How a nanobody meets a MoaD/ThiS family protein: changes to weigh one variant at a time

The surface in question belongs to a MoaD/ThiS family protein, a small fold whose sequence here may be one domain of something larger. The binder, a nanobody, lies across exposed strands, the loops beside them and the glycine-rich tail.

Target sequence: MNQIIKVKIAASRQWKELEFKAGMRVKDVLETLRYHPASIALTSLNGTQSDENAELKDGDELIFVPSIGGG
Starting nanobody sequence: QVQLQESGGGSVQAGGSLKLSCAASGRFSKLLIVGWFRQAPGQDREFVATIDTDGNTNYADSVKGRFTISRDNAKNTGYLQMNSLKPEDTAVYYCAAVVLPITEDGDRDLYWGQGTQVTVSS

The predicted pose of the binder on its target:
């Protein structure tokens, strides 16, 4: 079933919708957004701090805050 | 509908300490994740620290061992204890928080404070 996930980068005021596919992980979303996982200081998955390997579900909400100025 | 207000900023000599507070107000159930970021003049905003509801913390390498993030859930307030301050810590410090909305239909969104100035003199 093709559904969506909602994603926000900290500087954005709008949620972006991406197509959800079974087996999708946080790192797949970062790749789509052209972010290296190491450049992310905070990953919020449905309000819980998470990492790049977490598996996503249909309807999940992701917020990323980049590590600006950090290597 | 959520406001974050930083306080506790100011001027201090190198080697000194300050404790920042971030108080949340408005229509929300609770804070889920609290974070601190900072921005020096002419530079990009950079990550400092985060703490989640379970108390798990994360710190930028530049502040590890000197800064401690904490929270008081009953007061909906996050804190940043800054010790052994250096001139390069001079910046406007911003609080950020992911909140749990009152209604199940609301988004678990990210809010930012207005910032508090920290100035460290040599």
């Amino acid at each position: 079933m093709n559904q969506i996930i909602k994603v926000k980068i900290a500087a954005s005021r709008q949620w972006k919708e991406l197509e959800f596919k079974a087996g999708m992980r946080v790192k797949d979303v970062l790749e789509t957004l052209r972010y290296h996982p190491a450049s992310i200081a905070l990953t919020s998955l449905n309000g819980t701090q998470s990492d790049e390997n977490a598996e996503l579900k249909d309807g999940d909400e992701l917020i990323f805050v980049p590590s600006i100025g950090g290597g | 509908q959520v406001q974050l207000q930083e306080s506790g900023g100011g001027s201090v000599q190198a080697g000194g300490s300050l404790k920042l507070s971030c108080a949340a107000s408005g229509r929300f159930s609770k804070l889920l994740i609290v974070g601190w970021f900072r921005q020096a003049p002419g530079q990009d905003r950079e990550f400092v620290a985060t703490i989640d509801t379970d108390g798990n913390t994360n710190y930028a390498d530049s502040v590890k061992g000197r800064f401690t993030i904490s929270r008081d859930n009953a007061k909906n307030t996050g804190y940043l204890q800054m010790n052994s301050l250096k001139p390069e810590d001079t910046a406007v410090y911003y609080c950020a928080a992911v909140v749990l909305p009152i209604t199940e239909d609301g988004d678990r969104d990210l809010y930012w404070g207005q910032g508090t100035q920290v100035t460290v003199s040599s």

Numbers run sequentially along each chain shown, so they may differ from the usual antibody schemes.

The covered surface has two characters. One part is oily: A10, A41, L42, I63 and V65 offer nonpolar side chains. The other is polar or charged: K6, K8 and E61 carry charge, while S44, N46, G47 and Q49 offer hydrogen-bonding groups. In the starting design, the nanobody's three binding loops (CDR1, CDR2 and CDR3) share this surface with its framework, where F37 and W112 pack on the target's V65 and F47 on its A41 and S67.

All structures and outcomes here are computed: a model judged each interface, and no binding was measured. Each variant below is compared with the working design, meaning the best design so far. Try to guess each outcome before reading on.

1. What might L32N/D54G/N58K/R108H do to the starting design? In CDR1, the binder's L32 packs on the target's G47. In CDR2, D54 has no steady contact and N58 only comes near A41. In CDR3, R108 packs on the target's N46 and hydrogen-bonds to its backbone. Result: the variant scores far above the starting design and becomes the working design. N32 still packs on G47 and now also hydrogen-bonds to its backbone. H108 packs on N46, G47 and E61, with hydrogen bonds to E61 from both its side chain and its own backbone. G54 and K58 add no firm contact. A likely reason is that polar side chains suit this polar patch, though the four changes are not separated.

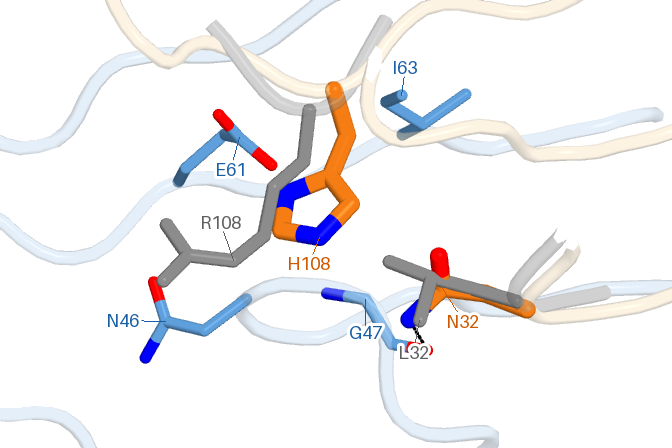
Close-up of R108H and L32N, with the old side chains in gray, the new ones in orange and the target's N46, G47, E61 and I63 in blue. Each close-up shows one of several predicted models, with close polar atoms joined by dashes; the discussion ignores those that don't recur across predictions.

2. Does CDR2 have room for improvement at its edge? The variant is T53R/N56S/T57I. Neither T53 nor T57 has a steady contact in the working design, and N56 just reaches the target's Q49. Result: it scores about level with the working design, which stays as it was. S56 forms a hydrogen bond to Q49 through its own backbone, I57 makes only slight contact with Q49, and R53 meets nothing steadily. The interface hardly changes, which probably accounts for the level outcome.

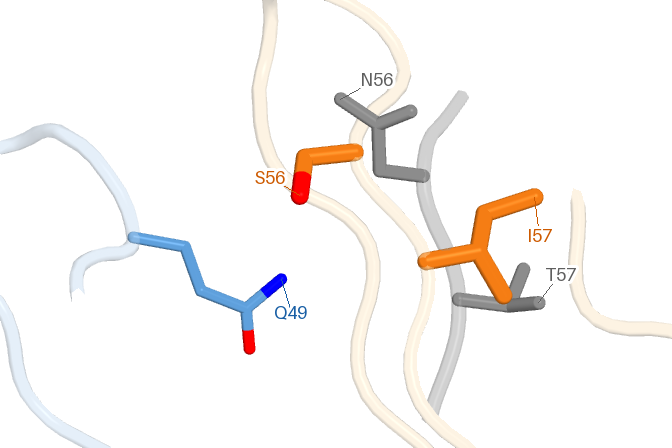
Close-up of N56S and T57I, with the target's Q49.

3. How much does the charge at position 107 matter? In D52N/D107I, two acidic residues become uncharged. The binder's D52, in CDR2, packs on the target's Q49. D107, in CDR3, forms a salt bridge with K6 and packs on W15, but it also lies close to E61, which has the same charge. Result: the variant scores below the working design and is set aside. N52 keeps its packing on Q49 and adds a hydrogen bond. I107 still packs on W15 but has no salt bridge, while H108 gains a hydrogen bond to S44 and packing on I63. Perhaps an oily side chain is poorly placed beside the charges of K6 and E61.

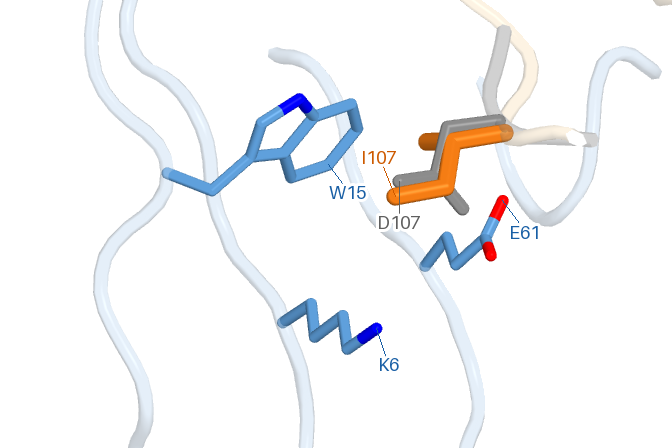
Close-up of D107I, with the target's K6, W15 and E61.

4. Can two CDR3 contacts be exchanged together? The variant is V98T/D109P. The binder's V98 packs on the target's S44, and D109 forms a salt bridge with K8. Result: it scores far below the working design, which is kept. The model no longer places the binder with confidence, so the new side chains' contacts cannot be read. Proline has no charge to pair with K8, which may contribute, but the two changes are not separated.

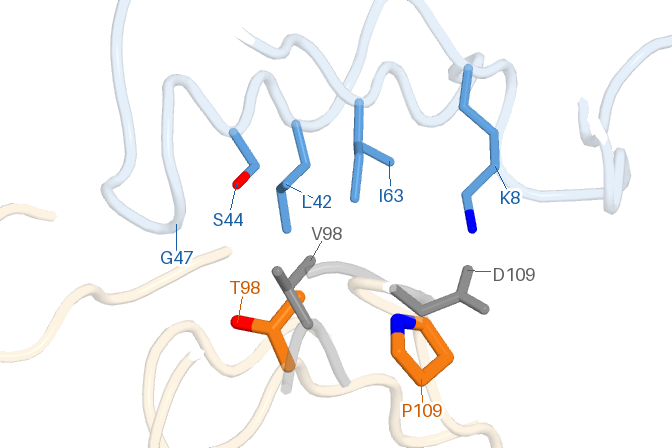
Close-up of V98T and D109P, with the target's K8, L42, S44, G47 and I63.

5. What can changes do where the binder has little hold on the target? The variant is N56S/L100R. N56, in CDR2, only brushes the target's Q49, and L100, in CDR3, has no steady contact. Result: it scores above the working design and replaces it, so S56 and R100 are carried forward. Neither new residue has a steady contact with the target. The contacts therefore do not explain the gain, and nothing shows which change brings it.

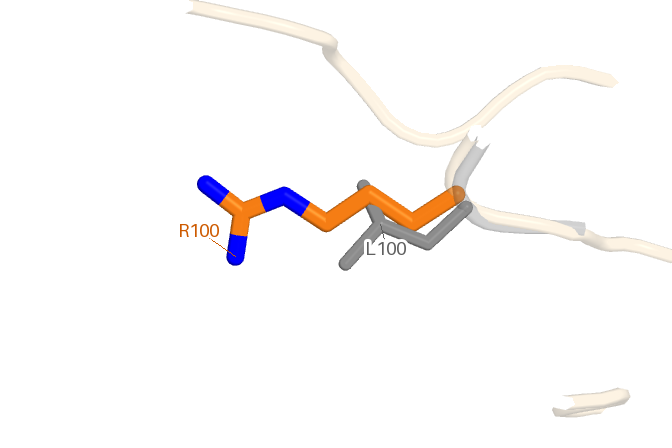
Close-up of L100R, where no target residue is close enough to be drawn.

6. What if position 108 takes arginine again, now in a changed setting? The variant is V34I/D107T/H108R. V34, in CDR1, has no steady contact. D107 forms a salt bridge with the target's K6 while sitting near E61. H108 packs on N46 and G47 and hydrogen-bonds to E61. Result: it scores far below the working design and is not carried forward. R108 loses all of those contacts and comes only slightly near the target's R13, T107 has no steady contact, and I34 gains none. S56 does gain a backbone hydrogen bond to Q49. Like charges on R108 and R13 may disfavor the arrangement, though three changes came together.

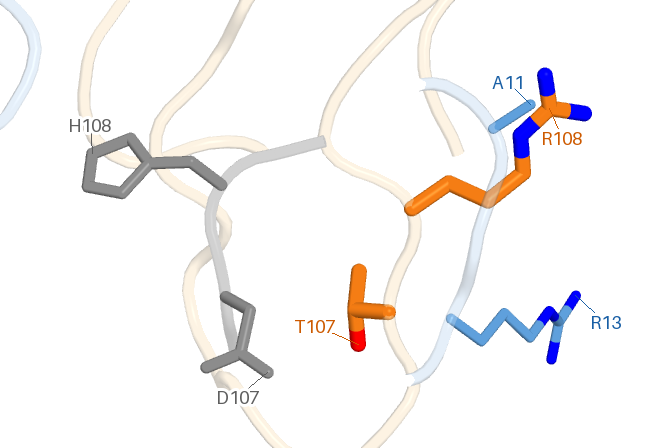
Close-up of H108R and D107T, with the old binder laid onto the new pose and the target's A11 and R13 drawn.

7. Could smaller polar residues and one large aromatic serve as well? The variant is N32S/H108N/D109W. N32 packs on the target's G47 and hydrogen-bonds to its backbone. H108 packs on N46 and G47 and hydrogen-bonds to E61, and D109 pairs with K8. Result: it scores far below the working design, which remains. S32 keeps the hydrogen bond to G47 but not the packing. N108 lies near several target residues, including N46, G47 and E61, without a firm contact to any. W109 packs on K8 and R13, and the binder's R45 no longer packs on G71. Tryptophan carries no negative charge to pair with K8, a plausible part of the loss.

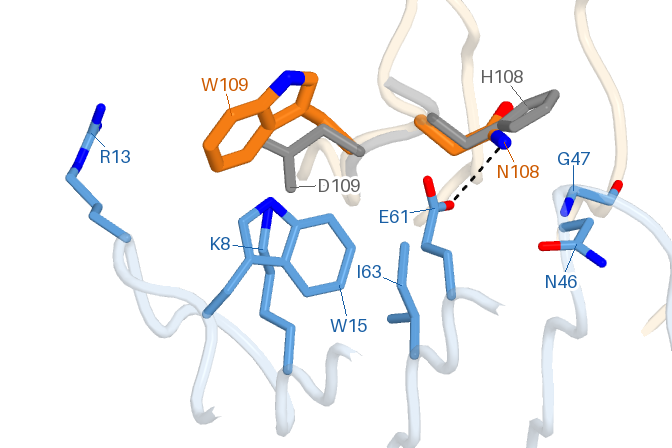
Close-up of H108N and D109W, with the target's K8, R13, W15, N46, G47, E61 and I63.

8. How does the interface respond to more oil and a longer acid? The variant is T50I/D52E/D109F. In CDR2, the binder's T50 packs on the target's L42 and hydrogen-bonds to Q49, while D52 packs on Q49. In CDR3, D109 forms its salt bridge with K8. Result: it scores far below the working design and goes no further. I50 makes only light contact with A41, L42 and Q49, and F109 only light contact with K8, W15 and I63. E52 still packs on Q49, but R45 loses its packing on G71. Isoleucine and phenylalanine cannot supply the polar bonds their predecessors made, which may be why.

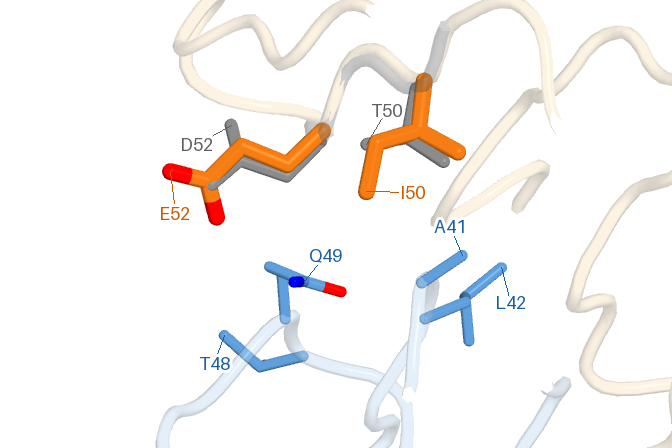
Close-up of T50I and D52E, with the target's A41, L42, T48 and Q49.

9. Is a slightly smaller CDR1 residue tolerated alongside a polar one in CDR3? The variant is I33V/L110Q. I33 packs on the target's L42, S44, T48 and Q49, and L110 packs on A10 and V65. Result: it scores far below the working design, which stays in place. The predicted pose itself is different. V33 packs on S44 and Q49, and Q110 has no steady contact. Polar glutamine is probably a poor match for nonpolar A10 and V65, although the pair of changes cannot be untangled.

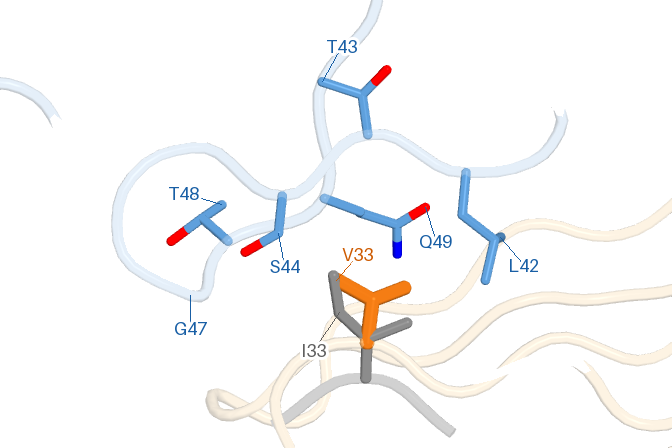
Close-up of I33V, with the target's L42, T43, S44, G47, T48 and Q49.

10. What follows when histidine enters CDR1 as another leaves CDR3? The variant is I33H/H108S. I33 packs on the target's L42, S44, T48 and Q49. H108 packs on N46 and G47 and hydrogen-bonds to E61. Result: it scores far below the working design and is dropped. The binder is not placed confidently, so no new contacts can be trusted. Histidine is more polar than isoleucine and may suit L42 less well, but S108 could equally be responsible.

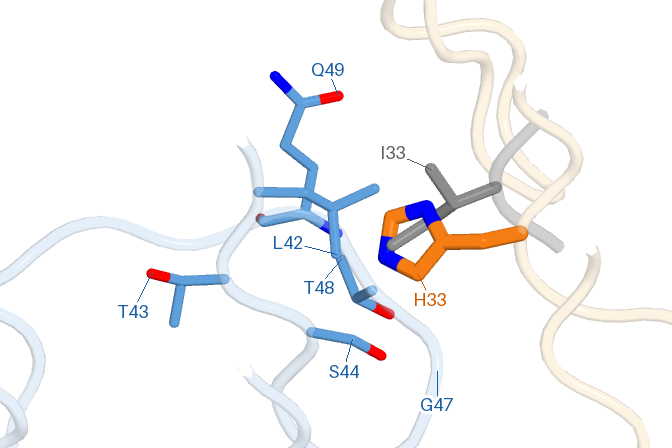
Close-up of I33H, with the target's L42, T43, S44, G47, T48 and Q49.

11. What becomes of the design when D107 gives up its charge again, this time with other partners? The variant is S29R/P101L/D107T. S29, in CDR1, and P101, in CDR3, have no steady contact. D107 forms a salt bridge with the target's K6 but lies near the like-charged E61. Result: it scores above the working design and takes its place. R29 and L101 still have no steady contact, T107 only grazes E61, and D52 loses its packing on Q49. Relief from the repulsion between D107 and E61 may help, but that is tentative: the salt bridge is lost too, and the other two changes could matter.

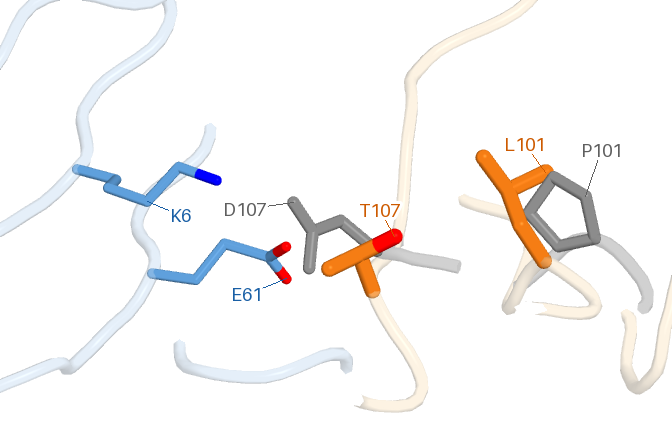
Close-up of D107T and P101L, with the target's K6 and E61.

12. Can position 50 carry a negative charge? The variant is T50D/T107I. T50 packs on the target's L42 and hydrogen-bonds to Q49, while T107 just reaches E61. Result: it scores below the working design, which is retained. D50 keeps both of the contacts T50 had. I107 comes lightly against K6, W15 and E61, and the binder's F37 gains packing on A41. With position 50's contacts intact, oily I107 beside two charges is one possible cause, though the charge on D50 is not ruled out.

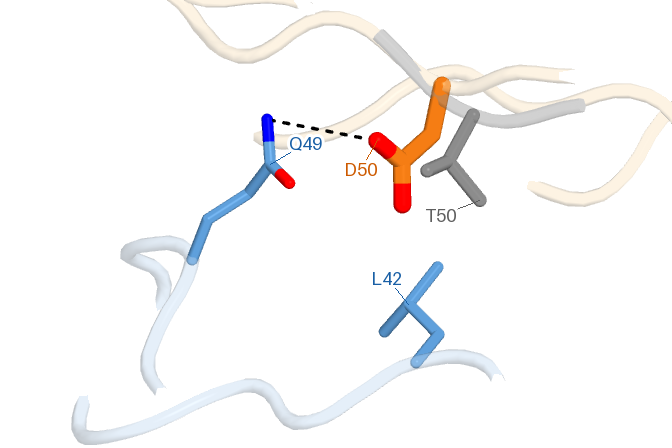
Close-up of T50D, with the target's L42 and Q49.

13. Would three more polar or charged residues strengthen the binder's hold? The variant is I33N/T50H/T107K. I33 packs on the target's L42, S44 and Q49; T50 packs on L42 and hydrogen-bonds to Q49; T107 only grazes E61. Result: it scores far below the working design and is left behind. N33 packs on L42 and hydrogen-bonds to Q49. H50 packs on L42 and Q49 and hydrogen-bonds to the backbone of A41. K107 forms a salt bridge with E61 but sits near like-charged K6. Elsewhere, N32 loses its packing on G47, K58 its hydrogen bond to A41's backbone, and H108 its backbone bond to E61. Perhaps the new polar bonds do not repay the loss of I33's oily side chain.

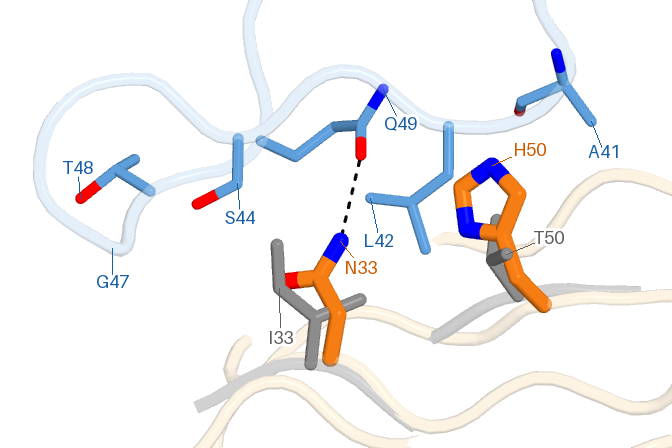
Close-up of I33N and T50H, with the target's A41, L42, S44, G47, T48 and Q49.

14. Might tyrosine do leucine's job at position 110? The variant is I33V/L110Y. I33 packs on the target's L42, S44 and Q49, and L110 packs on A10, I63 and V65. Result: it scores far below the working design, which is unchanged. V33 keeps L42 and Q49 but loses S44. Y110 packs on A10 and hydrogen-bonds to its backbone, yet loses I63 and V65, while F37 gains packing on A41. Tyrosine's larger, more polar side chain may fit this oily area less well.

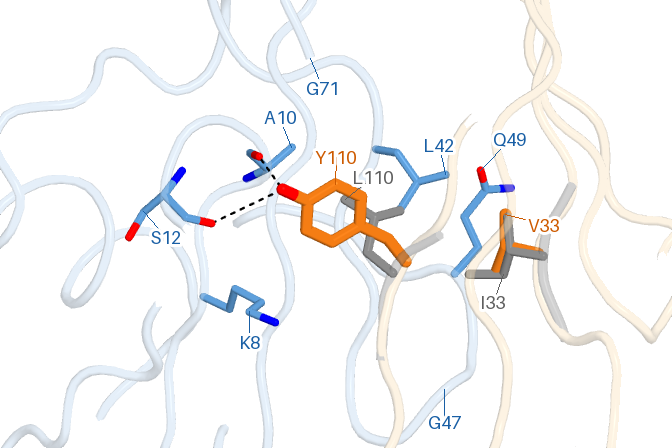
Close-up of L110Y and I33V, with the target's K8, A10, S12, L42, G47, Q49 and G71.

15. Is glutamine a fair substitute for H108? The variant is D52T/H108Q. D52 only skims the target's Q49. H108 packs on N46, G47 and E61, and bonds to E61 through both side chain and backbone. Result: it scores far below the working design and is not adopted. T52 packs on Q49. Q108 packs on N46, G47 and I63, with hydrogen bonds to S44 and to the backbones of G47 and E61. These contacts look plentiful and do not explain the large drop.

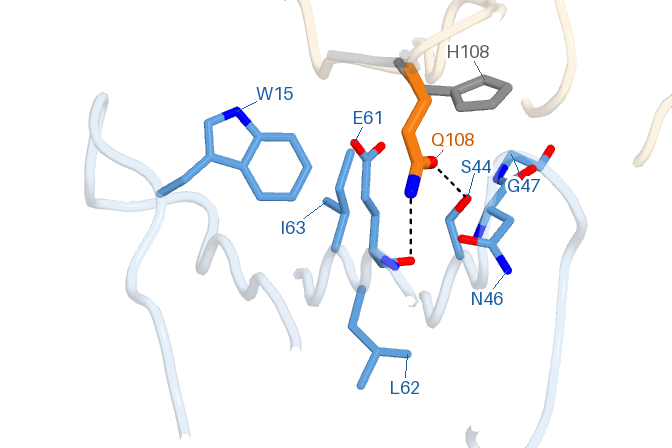
Close-up of H108Q, with the target's W15, S44, N46, G47, E61, L62 and I63.

16. How far can CDR2 and CDR3 be altered at once? The variant is T50Q/D52P/H108E/L110D. T50 packs on the target's L42 and hydrogen-bonds to Q49, and D52 lightly meets Q49. H108 packs on N46, G47 and E61 and bonds to E61, while L110 packs on A10, I63 and V65. Result: it scores far below the working design, which stands. The model gives no reliable placement, so the new contacts are unknown. A negative E108 near the target's negative E61 is a plausible problem, but four changes share the outcome.

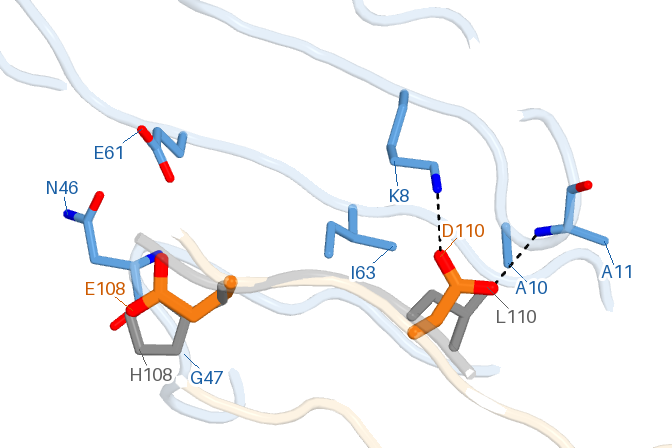
Close-up of H108E and L110D, with the target's K8, A10, A11, N46, G47, E61 and I63.

17. Does it help to keep the charge at 109 and the oily character at 110? The variant is N32R/V98Y/D109E/L110I. N32 packs on the target's G47 and bonds to its backbone, V98 packs on S44, D109 pairs with K8, and L110 packs on A10, I63 and V65. Result: it scores far below the working design and is discarded. Again the binder cannot be placed confidently. Charge is preserved at 109, so its loss cannot be the explanation; the greater size of R32 or Y98 may be, but no single change can be blamed.

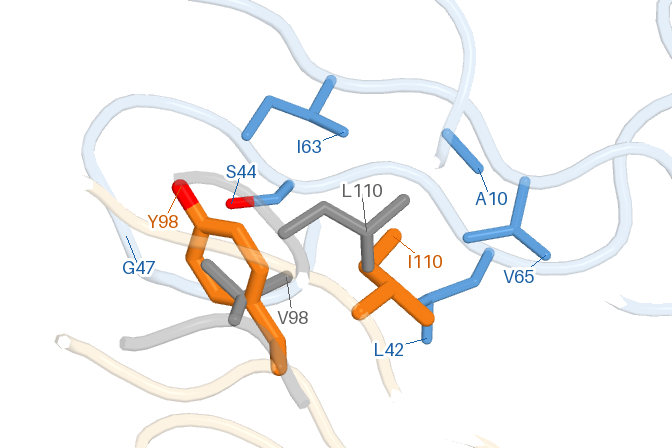
Close-up of L110I and V98Y, with the target's A10, L42, S44, G47, I63 and V65.

18. Can a larger aromatic in CDR1 make up for a lost charge in CDR3? The variant is I33F/D109S. I33 packs on the target's L42, S44 and Q49, and D109 forms a salt bridge with K8. Result: it scores far below the working design, which holds its place. F33 touches more of the target, packing on L42, S44, G47, T48 and Q49. S109 has only a hydrogen bond to K8, V98 loses its packing on S44, and L110 loses I63. Serine's lack of charge is one likely factor, though F33 may also play a part.

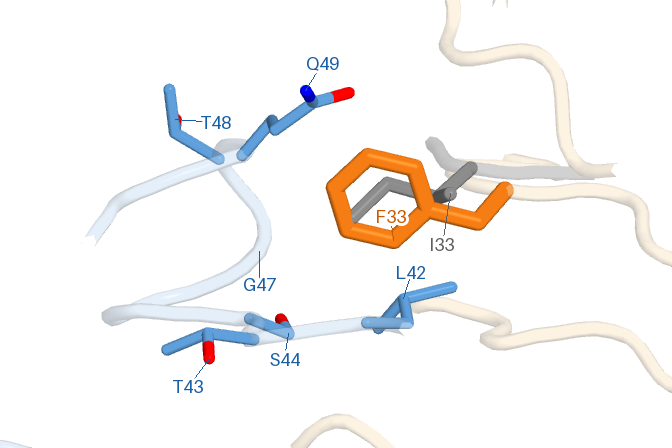
Close-up of I33F, with the target's L42, T43, S44, G47, T48 and Q49.

The best design overall is the one from variant 11, which also carries the changes from variants 1 and 5. It is predicted to score far above the starting design, with a confidently modelled interface.

Final nanobody sequence: QVQLQESGGGSVQAGGSLKLSCAASGRFRKLNIVGWFRQAPGQDREFVATIDTGGSTKYADSVKGRFTISRDNAKNTGYLQMNSLKPEDTAVYYCAAVVRLITEDGTHDLYWGQGTQVTVSS

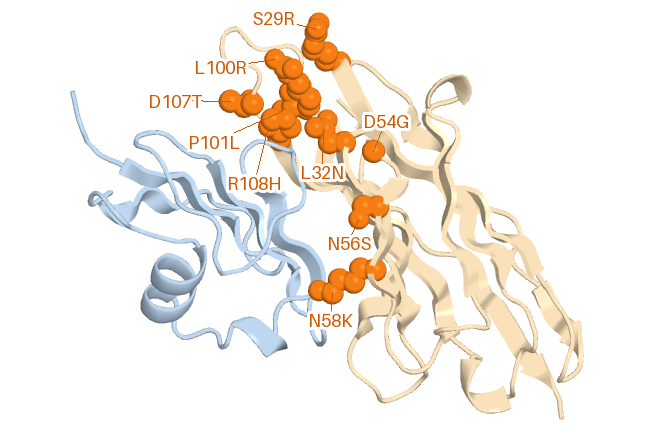
The whole final complex, with the target in pale blue, the binder in pale orange and the side chains that differ from the start as orange spheres.

What does this target want from a binder? The predictions favor matching its two characters. Against the oily part, they favor nonpolar side chains: the binder's I33 over L42, and L110 over A10, I63 and V65. Every replacement tried at these two positions, even a similar one such as I33V or L110I, sits in a variant that scores far below, though always with other changes. F37, F47 and W112 add framework packing but were never varied, so their importance is untested.

Against the polar part, the predictions favor N32 at G47, H108 at N46, G47 and E61, and T50 bridging L42 and Q49. At 109, an acid facing K8 looks best, and aspartate is the only one seen to work; the glutamate variant fails in company with three other changes. Small, nonpolar V98 beside S44 is also worth keeping. At 107, threonine appears in the best design, while both isoleucine variants score below and the lysine variant far below. Threonine also appears in one poor variant, so its value depends on its surroundings or partners.

The things to avoid are uncharged residues facing K8, polar or charged ones against the A10, I63 and V65 patch, and a negative charge at 108 near E61. Contacts are not the whole story: R29, R100 and L101 arrive in better-scoring variants without steadily touching the target, and Q108 makes many bonds in a poor one. Because changes came in groups, these lessons are best read as leanings, and whether any of these designs truly binds remains unknown.